The target is an ABM domain-containing protein from Bacillales, possibly one domain of a longer chain. The site of interest spans a helical stretch and the strand that follows it.

Target sequence: MNKFGLYTKFTTHEGRRDELAGMLLEAAQGMASVEGCDVYAINIPDEDPTGVWVTEVWNDSSAHQASLSLEEAKSLIQKARPLIAGIEQIKLTTLGGKGI

The starting design, a helical minibinder of 63 residues: SNSPYSGEEAFYRFFAREFMEEAREQGQTEIAEKFEKVLEKFENGEFSDEVIEEFYDAMDEFQ

Co-folded model of the target and the binder:
């Protein structure tokens, strides 16, 4: 059964990667109880000091939308805005695999 | 694809598009239109306090 996948790369300003990663890890702790979210992982590349990657897999795009919290989103947007120099995202059909 | 804009501008364009698309998928067409108008302004390089307030107003309405 196909699922909804997201790869998101945040590029931070110099010296701000770990701060953004920490904010995203805190948000990721809230995903543990969210139905329809199979994967929500925060990654830092081994050799890129400004990149933070988020890997997500959801039952479908509706499950992703249903998980939005406007108050949490507004707070995250305000706090993360000064840290971010770029955002890139790839929307995916996740075909399956171990752990999902 | 890469955004050619500054990080703050890239941030607002990204979330305006995300919320527009999600509002459309939920069938909230009026909300989606508000995000679309704001996104169009952001894409034209308009990042005044008034346009940013429009973005947050649309977020307040989005359920």
């Amino acid at each position: 059964m196909n699922k909804f996948g997201l790869y998101t790369k945040f590029t931070t300003h110099e010296g701000r990667r770990d701060e953004l990663a920490g904010m995203l890890l805190e948000a990721a702790q809230g995903m543990a109880s969210v139905e329809g979210c199979d994967v929500y992982a925060i990654n830092i590349p081994d050799e890129d000091p400004t990149g933070v990657w988020v890997t997500e897999v959801w039952n479908d795009s509706s499950a992703h939308q249903a998980s939005l919290s406007l108050e949490e989103a507004k707070s995250l947007i305000q706090k993360a805005r000064p840290l971010i120099a770029g955002i890139e995202q790839i929307k995916l059909t996740t075909l399956g695999g171990k752990g999902i | 694809s890469n955004s050619p804009y500054s990080g703050e501008e890239a941030f607002y364009r990204f979330f305006a598009r995300e919320f527009m698309e999600e509002a459309r998928e939920q069938g909230q067409t009026e909300i989606a239109e508000k995000f679309e108008k704001v996104l169009e302004k952001f894409e034209n390089g308009e990042f005044s306090d008034e346009v940013i307030e429009e973005f947050y107003d649309a977020m307040d309405e989005f359920q």

All structures and binding verdicts here are computed, and none has been checked by experiment. Each round makes substitutions in the best binder so far, called the reference. At first that is the starting design, which has no reliably predicted position on the target.

Is the N2H+F62W variant predicted to be better, worse or tied? Tied. Both substitutions sit in the binder's terminal loops. W62 rests against target L68 and L70, while H2 finds no lasting partner. The hydrophobic contact brings no clear advantage, so the starting design stays.

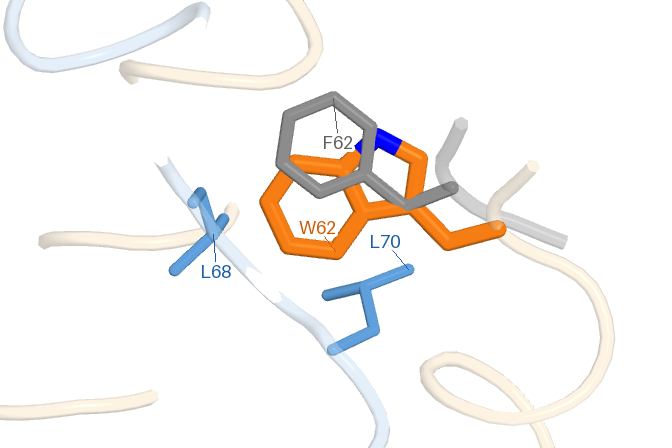
F62W beside target L68 and L70, with the old side chain gray, the new one orange and target residues blue. Each close-up shows one of several predicted models, with close polar atoms joined by dashes; a bond that most other predictions lack is treated as absent in the text.

Would E25S be a gain or a loss for predicted binding? Neither one. In the binder's first helix, a short, neutral serine replaces a charged glutamate and only grazes target Q65.

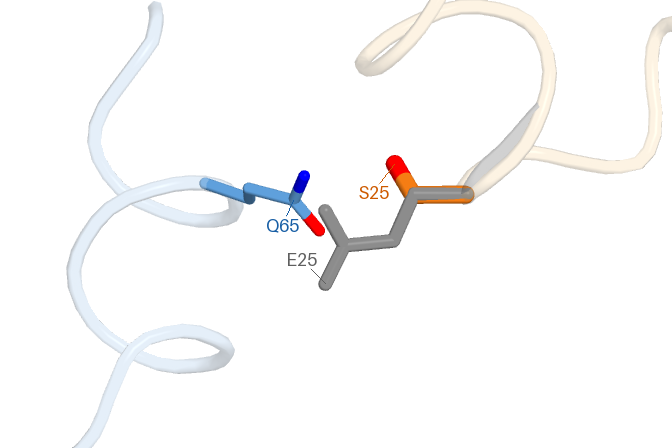
E25S near target Q65, with the old binder overlaid on the new pose.

Were the binder to carry E25Q, how would it fare? It is predicted to be on par with the reference. Glutamine keeps glutamate's length without its charge, and the binder's placement stays uncertain. Neutralizing this position seems insufficient by itself.

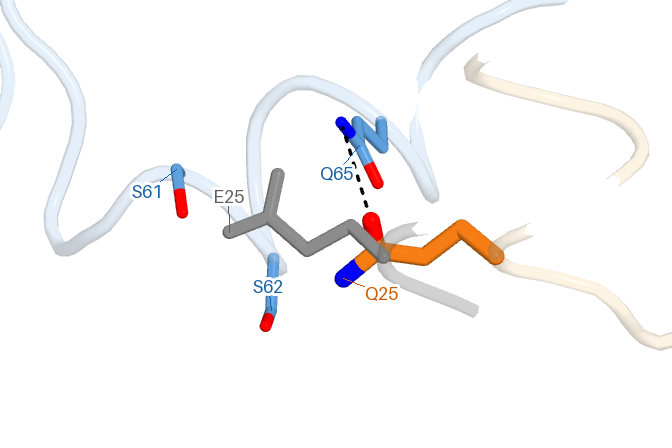
E25Q with target S61, S62 and Q65.

Would E8D+Y12H+F19V help or hurt the modelled interaction? Neither, really. Along the first helix, D8 forms a salt bridge with target R81, and H12 lies against the same arginine. The small V19 makes no consistent contact. Despite the complementary charges, the set is not kept.

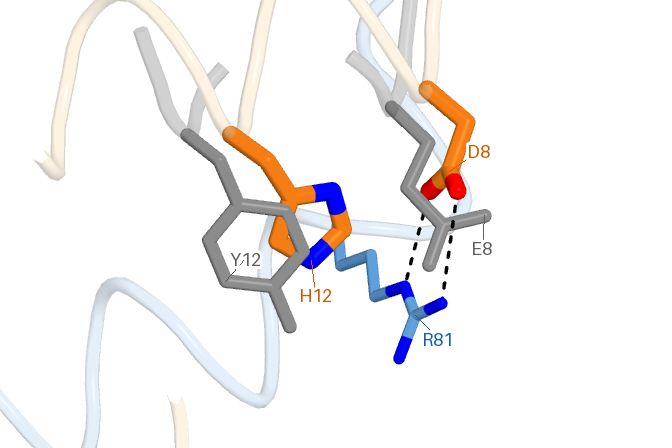
E8D+Y12H around target R81.

In predicted binding, is M59Y an improvement or a regression? A regression. A flexible methionine in the third helix becomes a bulky aromatic residue. The ring may be harder to accommodate, but neither version docks convincingly, so contacts cannot explain the drop.

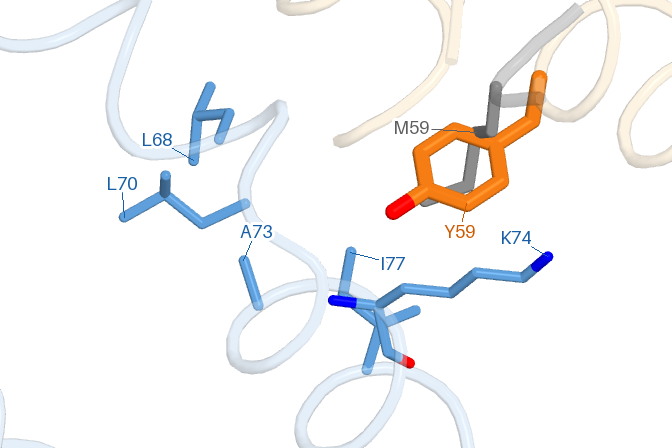
M59Y with target L68, L70, A73, K74 and I77.

Does F11I+D60Y come out better, worse or tied in the prediction? Tied. I11, in the first helix, meets the hydrophobic target residues I77 and I87. Y60, in the third, leans on target K74 and hydrogen-bonds to it. These plausible pairings do not displace the reference.

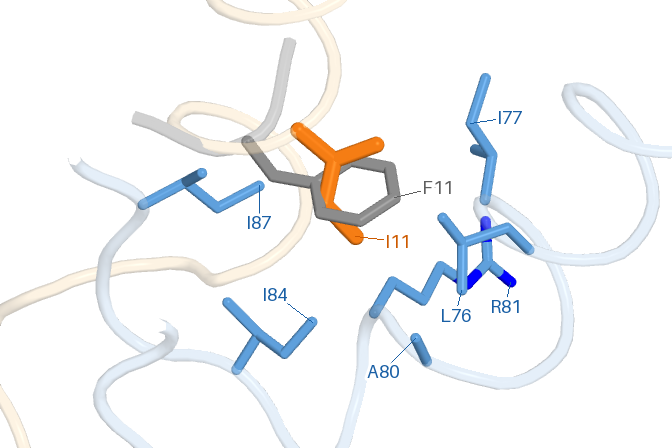
F11I among target residues including I77, I84 and I87.

Is F15S+F62W a computed gain or loss? A loss, with no dependable pose. The first helix gives up an aromatic ring while the tail gains a larger one. F62W was part of an earlier tie, so suspicion falls on F15S, though it is not tested alone.

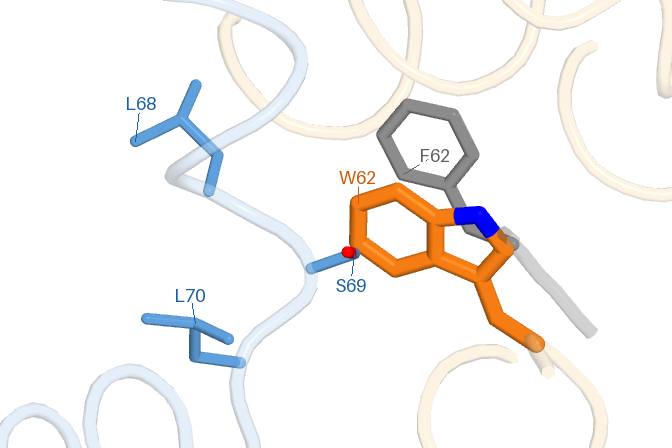
F62W with target L68, S69 and L70.

How would a binder carrying F15R+Y56W fare? Worse than the reference, the prediction says. A charge replaces a hydrophobic ring in the first helix, and a ring in the third grows. With the placement still unresolved, either could be responsible.

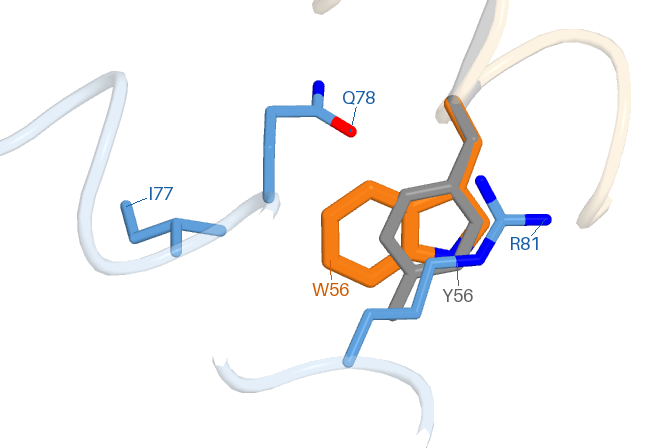
Y56W near target I77, Q78 and R81, with the old binder overlaid on the new pose.

Is G7N+E18D expected to help or hurt? Hurt. The loop before the first helix loses glycine's backbone freedom, and an acidic side chain within that helix gets shorter. There are no trustworthy contacts to show which matters.

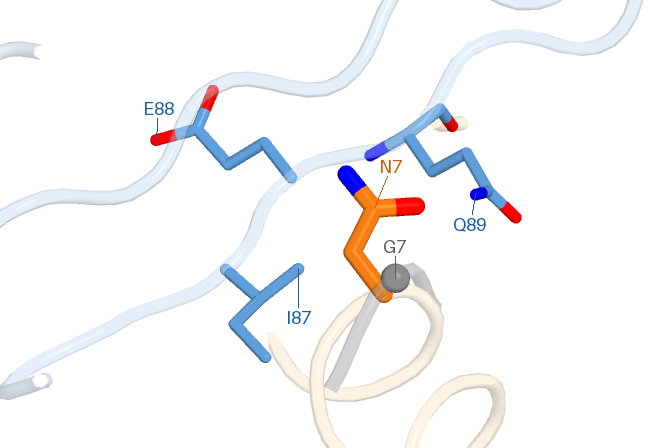
G7N near target I87, E88 and Q89, with the old binder overlaid on the new pose.

Does E8D+F15T+E22V improve predicted binding or set it back? Neither; it performs on par. In the first helix, D8 again pairs with target R81, T15 brushes target I77, and V22 sits against target Q65. Losing the binder's F15 therefore does not always cost anything against the starting design.

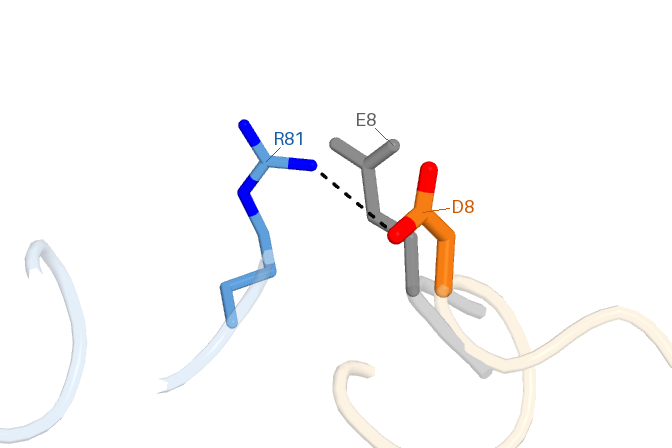
E8D beside target R81.

Better, worse or tied: what is the prediction for F62V? Better, and it becomes the reference. V62, in the binder's tail, settles against target S69, and the design now has a defined pose. Tryptophan here featured only in a tie and a loss, which suggests that a compact side chain fits more easily than a ring.

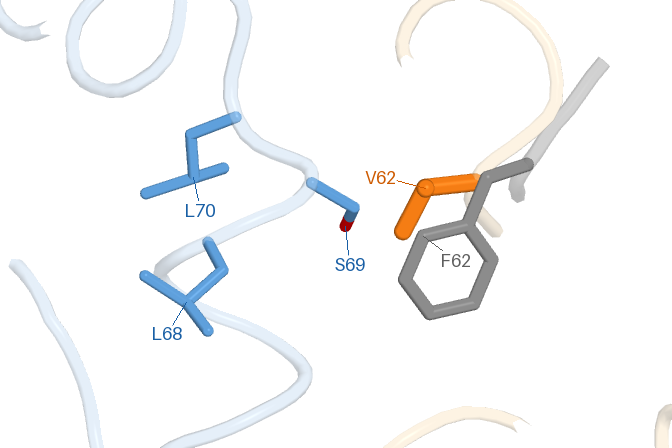
F62V with target L68, S69 and L70.

On top of F62V, would A10L+E18Q+Q26R be a gain or a loss? A large predicted loss. In the reference's first helix, A10 lightly touches target A85 and G86, E18 makes a salt bridge with target K91, and Q26 hydrogen-bonds to target S62 while lying against Q65. The variant has no reliable pose. Leucine may crowd the strand, glutamine cannot keep the charge pair, and arginine may fit poorly, but these effects cannot be separated.

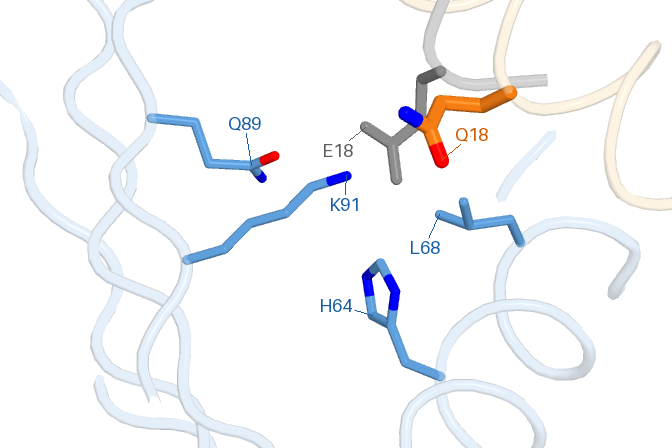
E18Q with target H64, L68, Q89 and K91.

Were the binder to carry N2R, how would it compare? It is expected to match the reference. Neither asparagine nor arginine holds a contact from this spot in the opening loop, so the added charge appears to go unused.

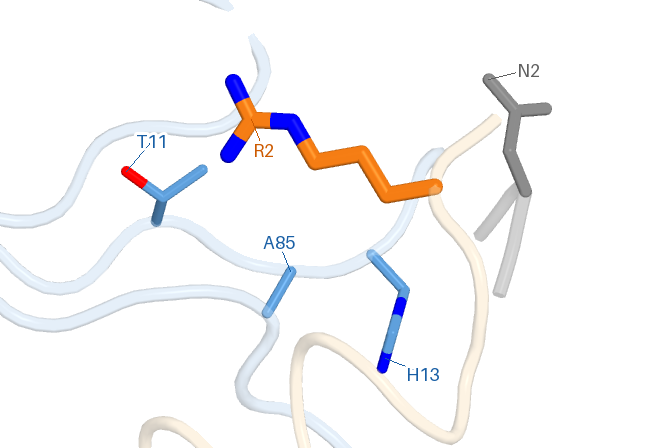
N2R with target T11, H13 and A85, with the old binder overlaid on the new pose.

Would F15L+M59Y help or hurt predicted binding? Hurt. In the reference, F15 presses against target I77 and I87, and M59 lies along target K74 and Q78. After the substitutions, the pose becomes uncertain. Leucine may span the two isoleucines less well than a ring does, although M59Y was already unfavorable alone and could account for the drop.

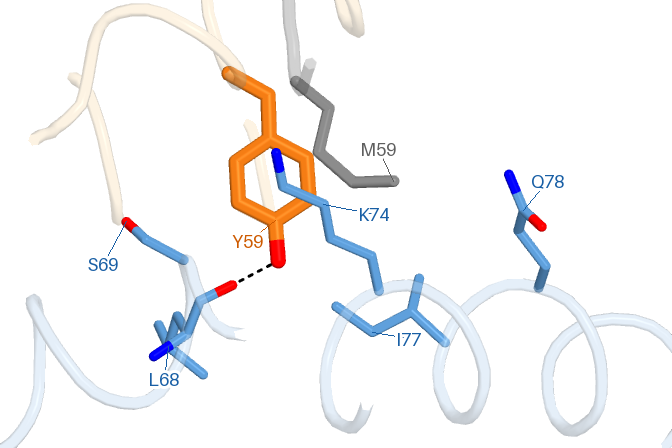
M59Y among target residues including K74, I77 and Q78.

Is E22A+E25S an improvement or a regression? A large predicted improvement, and both substitutions are carried forward. Previously, E22 hydrogen-bonded to target H64 and touched Q65, while E25 hydrogen-bonded to target S61. Now both first-helix positions converge on target Q65, with A22 packing against it and S25 supplying a hydrogen bond.

Shorter, uncharged side chains plausibly let the helices fit together more closely. E25S alone only tied in the starting design, so the benefit may come from A22, from the pair, or from their combination with V62.

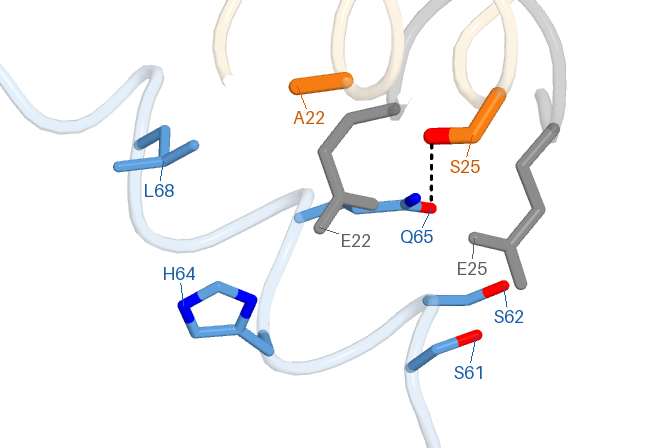
E22A+E25S with target S61, S62, H64, Q65 and L68.

Is S6P+A10G+F35L modelled as better, worse or tied? Better, making it the new reference. None of the old residues held a steady contact. P6, in the opening loop, just reaches target A85 and G86, while G10 in the first helix and L35 in the second have no stable partner.

The larger change is nearby: binder S3 and Y5 gain hydrogen bonds to the backbone of target I87, and binder P4 packs against target E88. Meanwhile, V62 loses its contact with target S69. Proline may stiffen the loop and glycine may make room beside the strand, but no single substitution can be credited.

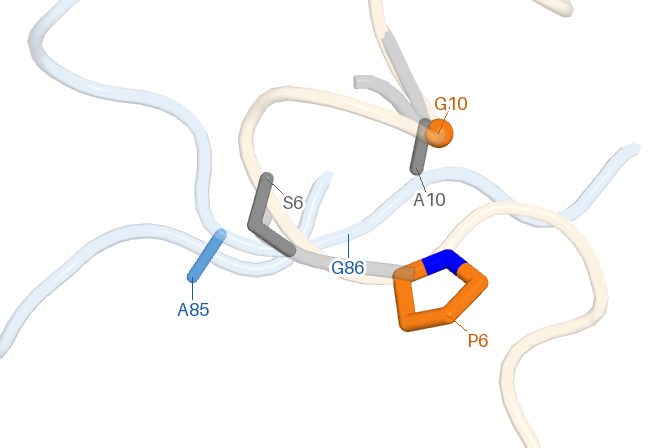
S6P+A10G near target A85 and G86, with the old binder overlaid on the new pose.

With that loop engaged, is N2R a predicted gain or loss? Neither one. N2 has no regular partner, and R2 only skims target E88. The charges are complementary, but such a glancing encounter at the chain's end probably adds little.

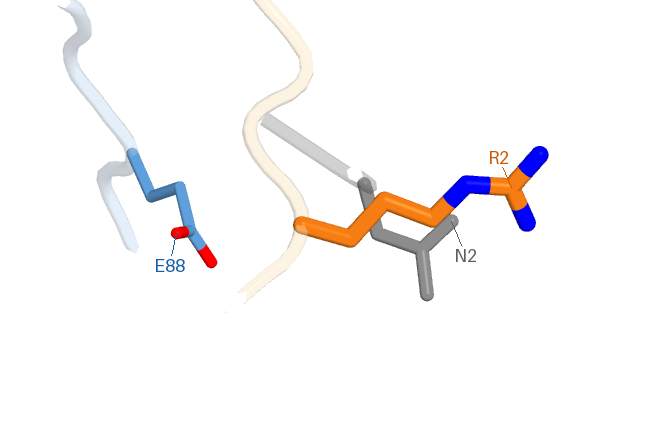
N2R beside target E88.

How would the binder fare with E18Q+Q26L? On par with the reference, by prediction, so the pair is not kept. E18 now only grazes target H64, L68, Q89 and K91, and Q18 keeps those light touches except for K91. L26 packs against target A66, where Q26 brushed Q65, A66 and S69, and binder V62 regains target S69. In this reference E18 has no salt bridge to lose, which may explain why its charge is dispensable.

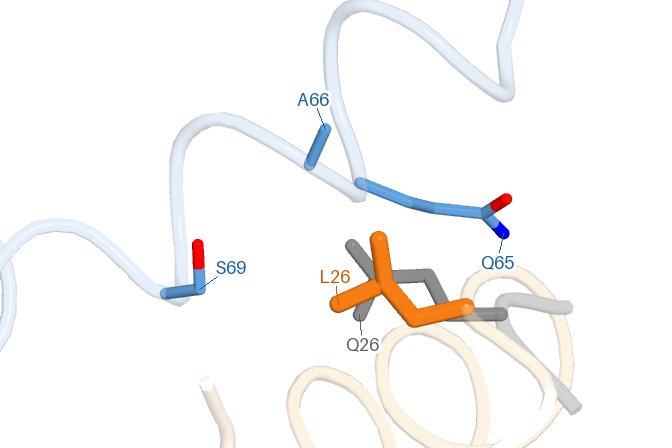
Q26L with target Q65, A66 and S69.

The best design overall carries S6P+A10G+E22A+E25S+F35L+F62V. Its interface is confidently modelled, and its predicted binding is far better than that of the start.

Final sequence: SNSPYPGEEGFYRFFAREFMEAARSQGQTEIAEKLEKVLEKFENGEFSDEVIEEFYDAMDEVQ

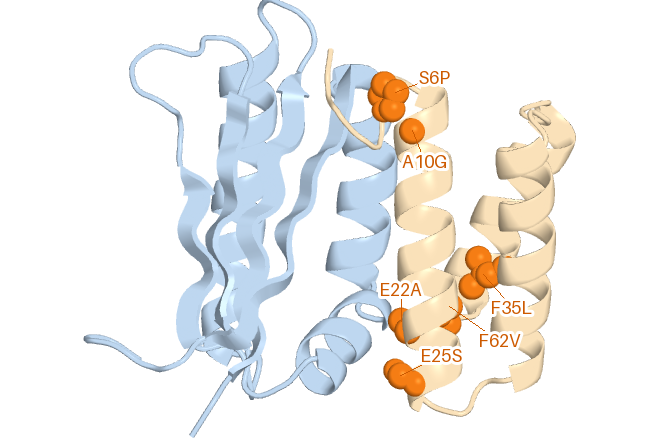
The final complex, with the target pale blue, the binder pale orange and side chains that differ from the start as orange spheres.

What does this target want from a binder? The predictions favor an aromatic face on the first helix. Binder F11, F14, F15 and F19 together cover a hydrophobic patch made of target L68, I77, I84 and I87. Acidic residues flank that face, with E8 pairing with target R81 and E21 with target K91, while binder Y12 also rests on R81.

Opposite target Q65, the favored combination is small and neutral: alanine at binder position 22 and serine at 25. Along the target's strand, the opening loop hydrogen-bonds to the backbone, with binder S3 and Y5 reaching I87 and G7 reaching A85. At the binder's other end, Y56 and the flexible M59 lie against target Q78, while D60 and the compact V62 make backbone hydrogen bonds with target K74.

The predictions argue against tyrosine at binder position 59 and favor valine over phenylalanine at 62. More tentatively, since these were tried only in combinations, they discourage replacing G7 or F15 and adding bulk at position 10. Substitutions at position 2 bring no predicted benefit, and a new contact alone is no sign of a better design.